Engineer: I want to learn what makes a binder better against this target, one trial at a time. The target is a bacterial Activator of Hsp90 ATPase homologue 1/2-like C-terminal domain-containing protein.
Target sequence: MSQQQSQHFAFNPAFDFAIERFIDAPPRLVWEALTKPEHIKEWYMPRQWGRVVRTELELRPGGAFSIDIAVGEGQEVPNLGCVLDVVPNERLVWTSMLFPGYRPAVFDDIPITAVMTLKAEGSGTRYVFTALHRSEADLQTNQTSGFYEGTKIAVEQFVERVEAIR
The binder is a 63-residue helical minibinder, and it is the first reference.
Starting binder sequence: SDDDLFEAREKLEKKFRRELRKVRNSDLGPAEKRFARYKLLRRLLRAIRRMFRAYLRAERARQ

The two are predicted to dock like this:
């Protein structure tokens, strides 16, 4: 199987990583957990790092994908991004290369484009989170900096959330 | 250990608060202060990420 993400951006293991889980819930419910702020706040940030304090998600190309995280006493870290593609119950794509409204981002972090896909599989859902990177060096940095581990924990928390609302 | 992680995190946050005070008290203009604060907050999150990864790897090695 070529479970490559979009038609324009075939999966490249030199630049990309993917995390896949089977979820025993139909795609509509998985989509609800993926896109509603009341659910996102429960899974987006590893509980050990901090907590979500604000979510702005506009499910349309150019819309906000912006999540503020409290990481200490009085310290809120903005995570700004832009939605690129939305196919309800099937695909959500966003990037940290852009601020909301397609405005080129200004920041020091390693950017990604995230491709989140849901495919019906029996009575459940095959969920894939794919992070696309600019280069092999960027991927290696995210794999050794804790970003990859944090993403894995967030996906585990996402599965837990879906199962809790099933 | 969980106690060591807690202490390391507190020390990190204290260092960050000092850096934030330096920016707040600097002669930078308002826009430059906002961007400097943003960069510091992103740096803090990255440091937390690295610290937590190191903790997880140490926990796995003990198993």
């Amino acid at each position: 199987m070529s479970q490559q993400q979009s038609q324009h951006f075939a999966f490249n293991p030199a630049f990309d990583f993917a995390i896949e889980r089977f979820i025993d819930a139909p795609p509509r419910l998985v989509w609800e957990a993926l896109t509603k702020p009341e659910h996102i706040k429960e899974w987006y940030m590893p509980r050990q790092w901090g907590r979500v304090v604000r979510t702005e998600l506009e499910l349309r190309p150019g819309g906000a994908f912006s999540i503020d995280i409290a990481v200490g006493e009085g310290q809120e870290v903005p995570n700004l991004g832009c939605v690129l593609d939305v196919v309800p119950n099937e695909r959500l794509v966003w990037t940290s290369m852009l601020f909301p409204g397609y405005r080129p981002a200004v920041f020091d972090d390693i950017p990604i484009t995230a491709v989140m896909t849901l495919k019906a599989e029996g009575s459940g859902t095959r969920y894939v989170f794919t992070a696309l990177h600019r280069s092999e060096a960027d991927l290696q940095t995210n794999q050794t900096s804790g970003f990859y581990e944090g993403t894995k924990i967030a996906v585990e928390q996402f599965v837990e959330r879906v199962e809790a609302i099933r | 250990s969980d106690d060591d992680l807690f202490e390391a995190r507190e020390k990190l946050e204290k260092k960050f608060r000092r850096e934030l005070r330096k920016v707040r008290n600097s002669d930078l203009g308002p826009a430059e202060k906002r961007f400097a604060r943003y960069k510091l907050l992103r740096r803090l999150l990255r440091a937390i990420r690295r610290m937590f990864r190191a903790y997880l790897r140490a926990e796995r090695a003990r198993q």
Where do the two meet?

Analyst: Mostly along binder helix 2. Its middle, I48 with L44, L45 and F52, faces target W49, V71 and V77. Toward one end, Y38 meets target P78 and F107, while R42 and R46 pair with target D109. Toward the other, R53 pairs with target E149. From helix 1, R9 reaches the target backbone at Q48 and W49. Nobody has tested any of this at the bench: the structures and the outcomes alike are computed predictions.

Engineer: Quick sanity check on I48N, mid-helix 2: gain, loss, or wash?

Analyst: Loss, and a large one by prediction. In the reference, I48 sits against target W49 and V71, both hydrophobic. With N48 the model no longer settles on a trustworthy placement, so there are no new contacts to read. The likely reason is that a polar amide is a poor partner for that greasy patch. I48 stays.

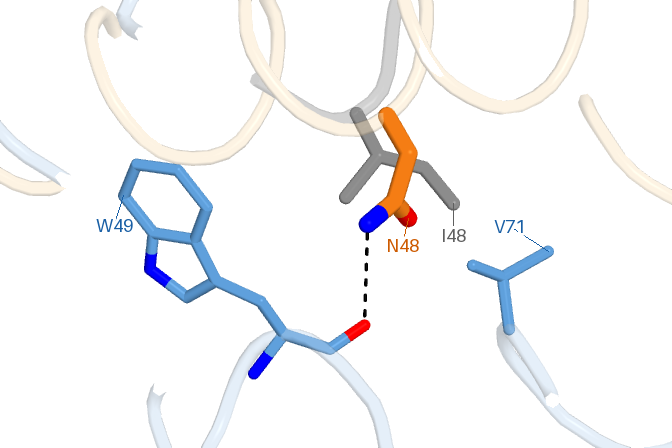
Close-up of I48N, with the old side chain in gray, the new one in orange and target residues W49 and V71 in blue. Here and below, any dashes link polar atoms that lie close in one sampled model; some don't hold up in repeat predictions, and the text doesn't count them.

Engineer: Tell me whether Y38L, nearer the start of helix 2, affects how the binder binds the target.

Analyst: It seems to: binding is predicted to weaken. Y38 lies against target P78 and F107, and L38 keeps only P78. Nearby, binder F35 loses V106 and L45 loses V77, while R42 shifts from D109 to D108. Leucine is still hydrophobic, so my inference is that the lost aromatic contact with F107 matters. The reference keeps Y38.

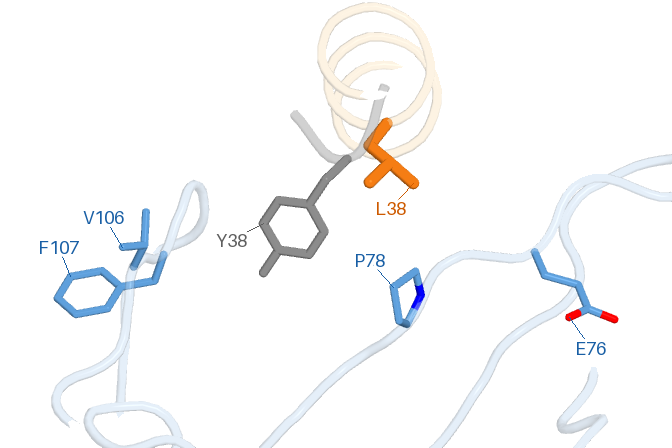
Close-up of Y38L, with target residues E76, P78, V106 and F107.

Engineer: R50 is next, further along helix 2, beside target S145. Would the binder bind better or worse after R50I?

Analyst: Worse, apparently, though that is only a prediction. The contacts don't show why. R50 touches S145 and also bonds to it backbone to backbone, and I50 does both as well. What changes is the chemistry: a long, positively charged side chain becomes a short, greasy one. The swap is dropped.

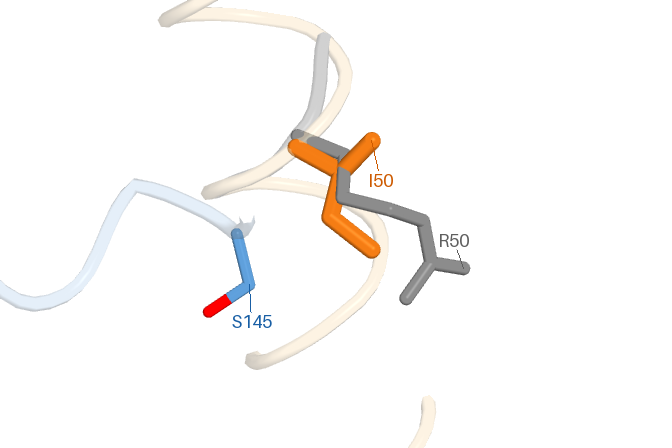
Close-up of R50I, with target residue S145.

Engineer: Hey, K39W, on the same helix: good idea or bad idea for binding?

Analyst: Bad idea; binding is predicted to drop a long way. K39 makes only slight contact with target D108, so there is little to lose on paper. Yet with W39 the model can't place the binder with any confidence. Perhaps a bulky, uncharged ring suits a spot beside an acidic residue less well than lysine does, but no contacts are available to confirm it. K39 stays.

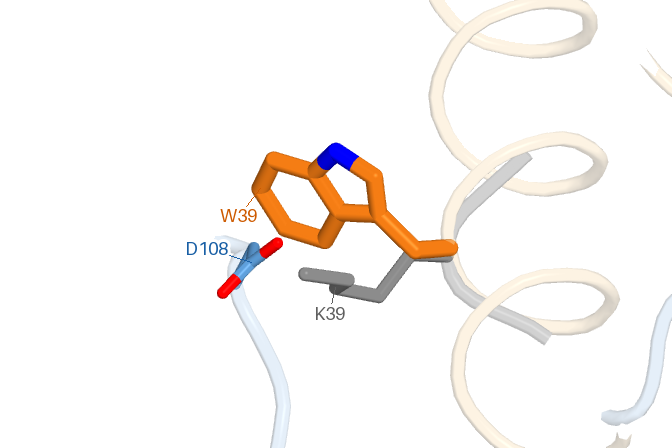
Close-up of K39W, the variant laid onto the earlier design's pose, with target residue D108.

Engineer: Assume R53D were introduced, further along helix 2. Is binding to the target predicted to drop?

Analyst: No, it's predicted to stay level. That is surprising, because R53 touches target T144, G146 and E149 and forms a salt bridge with E149, whereas D53 touches only G146. Binder F52 also loses I153. An aspartate near a glutamate should repel it, so the contacts point to a loss that the prediction doesn't show. One inference is that the salt bridge was worth little. With no gain, the reference keeps R53.

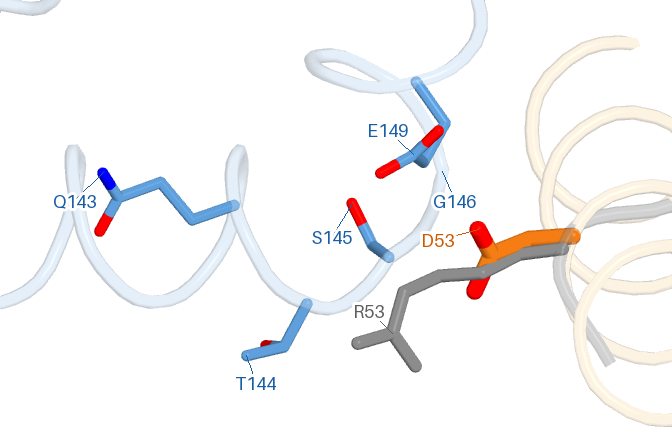
Close-up of R53D, with target residues Q143, T144, S145, G146 and E149.

Engineer: Quick check on F16V, over on helix 1: gain, loss, or wash?

Analyst: Wash, as predicted. Neither F16 nor V16 holds a steady contact with the target, which fits a swap that changes little. Both side chains are hydrophobic, too. F16 remains in the reference.

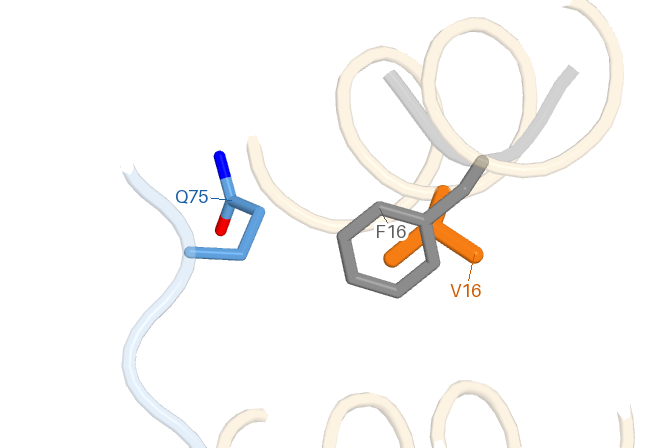
Close-up of F16V, with target residue Q75.

Engineer: Back to position 53. Does R53F affect how the binder binds the target?

Analyst: It seems to: binding is predicted to improve. The salt bridge to E149 goes, but F53 rests against target T144, S145, G146 and E149. Elsewhere, binder L41 gains P78 and L45 gains M45, while Y38 loses F107 and R50 loses its backbone bond to S145. The inference is that a broad aromatic surface is worth more here than the charge pair, which fits the level result for R53D. F53 is carried forward, and this is the new reference.

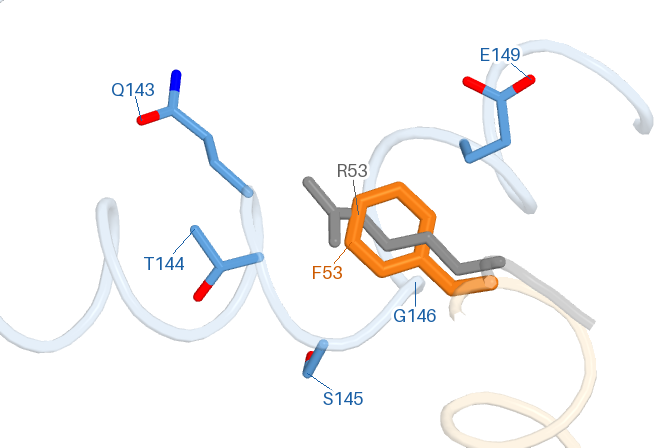
Close-up of R53F, with target residues Q143, T144, S145, G146 and E149.

Engineer: Now its neighbour, with F53 in place. Would the binder bind better or worse after F52H?

Analyst: Better, by prediction. F52 packs against target Q48, W49 and I153. H52 gives up I153 but keeps the other two, and its side chain adds a hydrogen bond to the backbone of Q48. Binder R9 also gains a bond to the backbone of V71, and Y38 touches F107 again, though L45 loses M45. Histidine is both aromatic and polar, which probably lets it keep the packing and add the bond. H52 joins F53 in the reference.

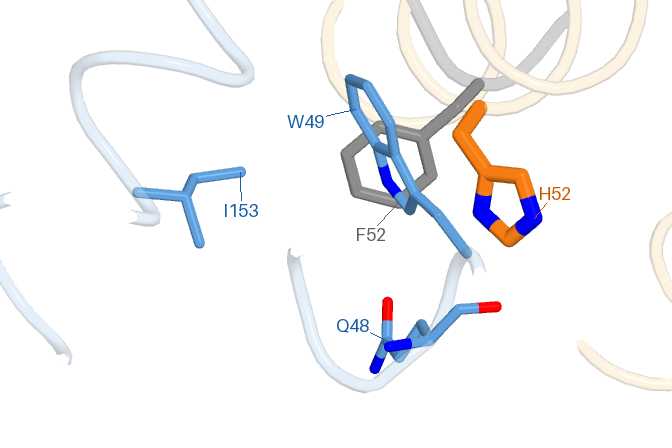
Close-up of F52H, with target residues Q48, W49 and I153.

Engineer: Hey, back at position 48, what about I48D: good idea or bad idea for binding?

Analyst: Bad idea; binding is predicted to fall sharply. I48 still sits on target W49 and V71, and with D48 the model again finds no placement it trusts. The inference is the same as for asparagine: this patch wants a hydrophobic side chain, and a charged one is no better suited than a polar one. I48 stays.

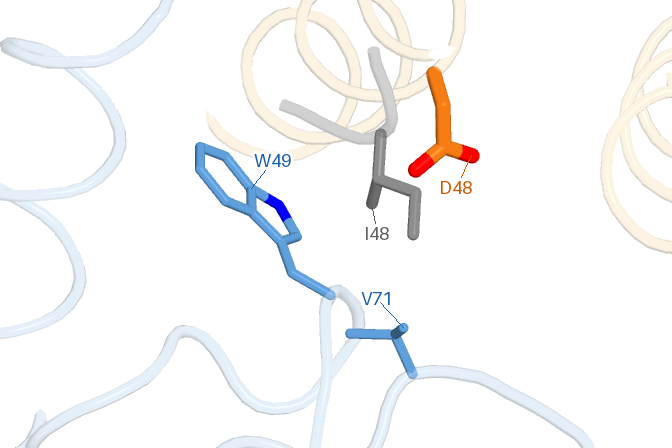
Close-up of I48D, the variant laid onto the earlier design's pose, with target residues W49 and V71.

Engineer: Suppose Y38I were introduced. Is binding predicted to drop?

Analyst: No, it's predicted to stay level. In this reference Y38 touches target P78, L80 and F107. I38 loses L80 but holds P78 and F107, and binder F35 and R42 pick up contact with F107 as well. Leucine lost F107 in the earlier trial and isoleucine keeps it, which may be why this one holds steady. Level isn't better, so Y38 remains.

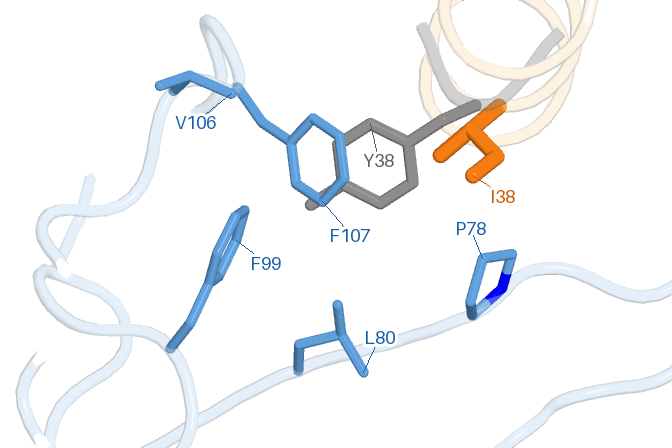
Close-up of Y38I, with target residues P78, L80, F99, V106 and F107.

Engineer: L45K, mid-helix 2: gain, loss, or wash?

Analyst: Loss, a large one in the prediction. It isn't for want of contacts at the position itself: L45 packs on target V77, while K45 touches V77 and I69 and hydrogen-bonds to N79. But binder R9 loses its bond to the V71 backbone, Y38 loses F107 and I48 loses W49. A likely reason is the cost of placing a charge among hydrophobic residues. L45 stays.

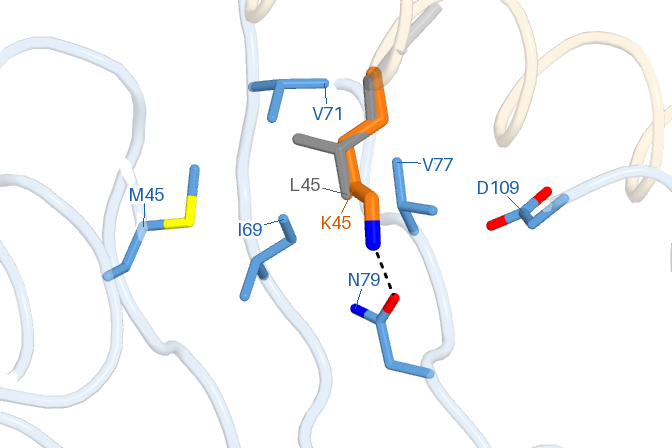
Close-up of L45K, with target residues M45, I69, V71, V77, N79 and D109.

Engineer: Tell me whether E13F, on helix 1, affects how the binder binds the target.

Analyst: It seems to, with binding predicted to improve. E13 only grazes target V71, G72 and Q75, whereas F13 packs firmly on V71, G72 and E73. Binder F16 now reaches Q75, and R37 hydrogen-bonds to it. In exchange, R9 loses its bonds to the backbone of Q48 and W49, and L44 loses V71. The inference is that a large hydrophobic ring uses a surface the glutamate left nearly idle. The reference now carries F13, H52 and F53.

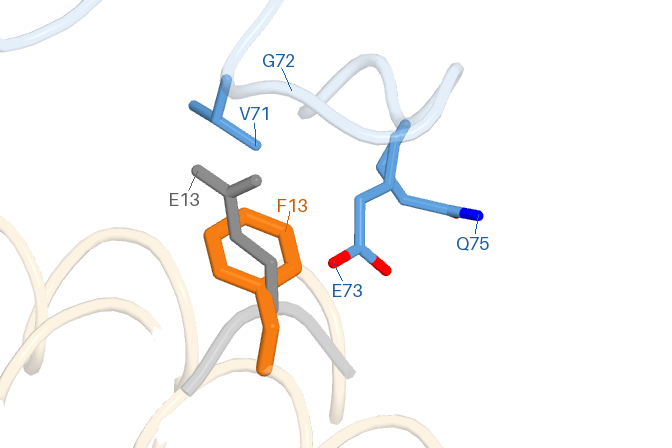
Close-up of E13F, with target residues V71, G72, E73 and Q75.

Engineer: With those three in place, would the binder bind better or worse after R46T, on helix 2?

Analyst: Neither; it should be similar, according to the prediction. R46 packs on target D109 and forms a salt bridge with it, and T46 scarcely reaches it. Binder R37 also loses its bond to Q75, while L41 gains P78. Binder R42 pairs with D109 in the reference too, so perhaps one arginine there is enough. R46 stays, since the swap gains nothing.

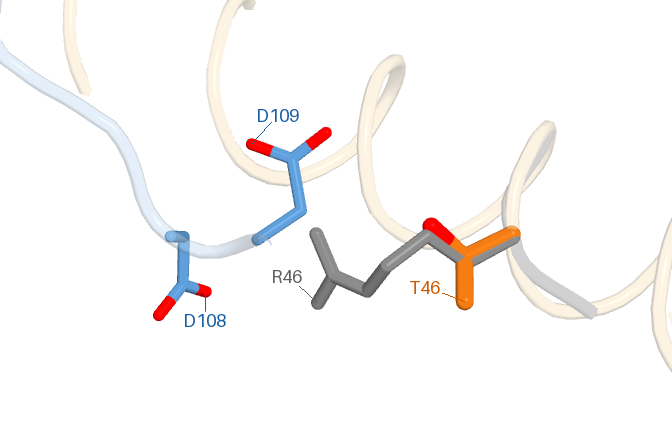
Close-up of R46T, with target residues D108 and D109.

Engineer: Hey, F13H, revisiting helix 1: good idea or bad idea?

Analyst: Neither, really. Binding is predicted to hold steady. H13 keeps all three of F13's contacts, V71, G72 and E73, and its side chain adds a bond to the backbone of V71. Binder R9 regains its bonds to the backbone of Q48 and W49, and L41 gains P78. Those extras bring no predicted benefit, and the contacts don't say why. The shared aromatic ring may explain why nothing is lost. F13 stays.

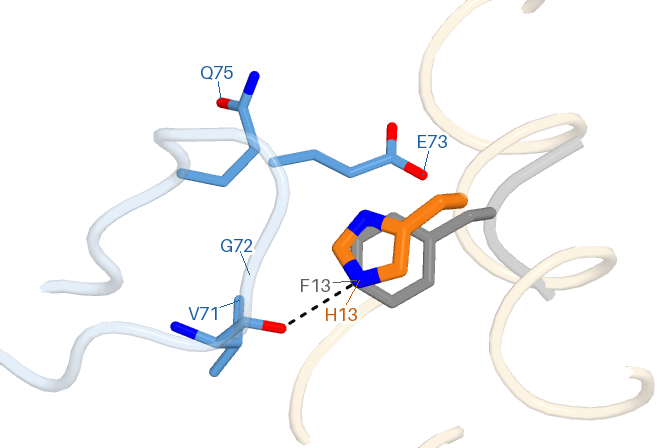
Close-up of F13H, with target residues V71, G72, E73 and Q75.

Engineer: Assume R50K were introduced. Is binding to the target predicted to drop?

Analyst: No, it's predicted to stay level. In this reference R50 only brushes target S145, and K50 does the same. The positive charge is kept as well, unlike in R50I, which may be why this swap costs nothing. R50 remains.

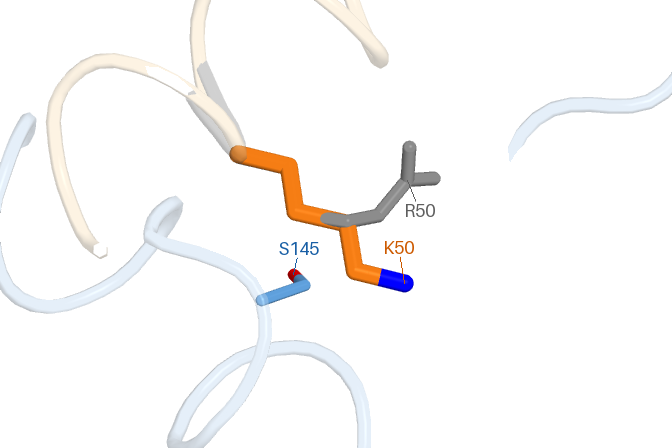
Close-up of R50K, with target residue S145.

Engineer: And Y38Q: gain, loss, or wash?

Analyst: Loss, and the predicted drop is large. Y38 touches target P78 here, and so does Q38. Around it, binder R9 trades its V71 backbone bond for one to Q48, F13 loses E73 and F16 loses Q75, while L44 gains V71 and L45 gains W49. That mixed picture doesn't account for so big a drop. Glutamine's polarity is the plausible culprit, since the hydrophobic swaps here cost less or nothing. Y38 stays.

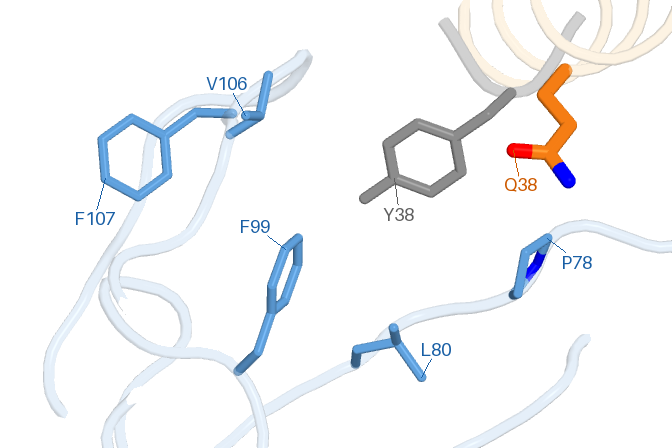
Close-up of Y38Q, with target residues P78, L80, F99, V106 and F107.

Engineer: That was the last trial. Which design comes out on top?

Analyst: The reference carrying E13F + F52H + R53F, predicted to bind far better than the starting binder.
Final binder sequence: SDDDLFEAREKLFKKFRRELRKVRNSDLGPAEKRFARYKLLRRLLRAIRRMHFAYLRAERARQ

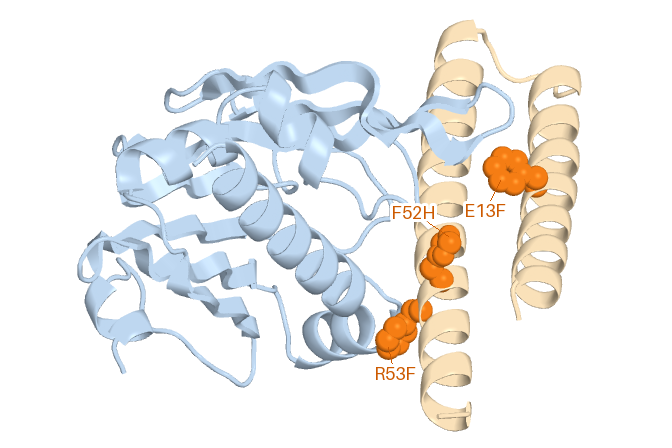
The whole final complex, target in pale blue and binder in pale orange, with the side chains that differ from the start as orange spheres.

Engineer: So what does this target want from a binder?

Analyst: The predictions favor a hydrophobic core on helix 2. Position 48, against target W49 and V71, should stay greasy: asparagine and aspartate both fail badly. Position 45, beside V77, favors leucine over lysine. Position 38, over P78 and near F107, takes tyrosine or isoleucine, leucine less well, and glutamine very poorly.

Around that core, aromatic side chains do well. Position 53 prefers phenylalanine along T144 to E149, with arginine and aspartate level behind it. Position 52 favors histidine, which pairs packing on W49 with a bond to the Q48 backbone. On helix 1, position 13 accepts phenylalanine or histidine against V71 and G72, and either looks better than the original glutamate.

Engineer: And the charges?

Analyst: Keep a positive one at position 50, where lysine matches arginine and isoleucine does worse. Near D109, R42 and R46 both pair with the acid, but R46 looks dispensable, and R42 was never varied. Avoid tryptophan at position 39, and avoid polar or charged side chains in the patch facing W49, V71 and V77. Don't judge a swap by its contact list alone, either: L45K gained contacts at its own position and still fared far worse in the predictions.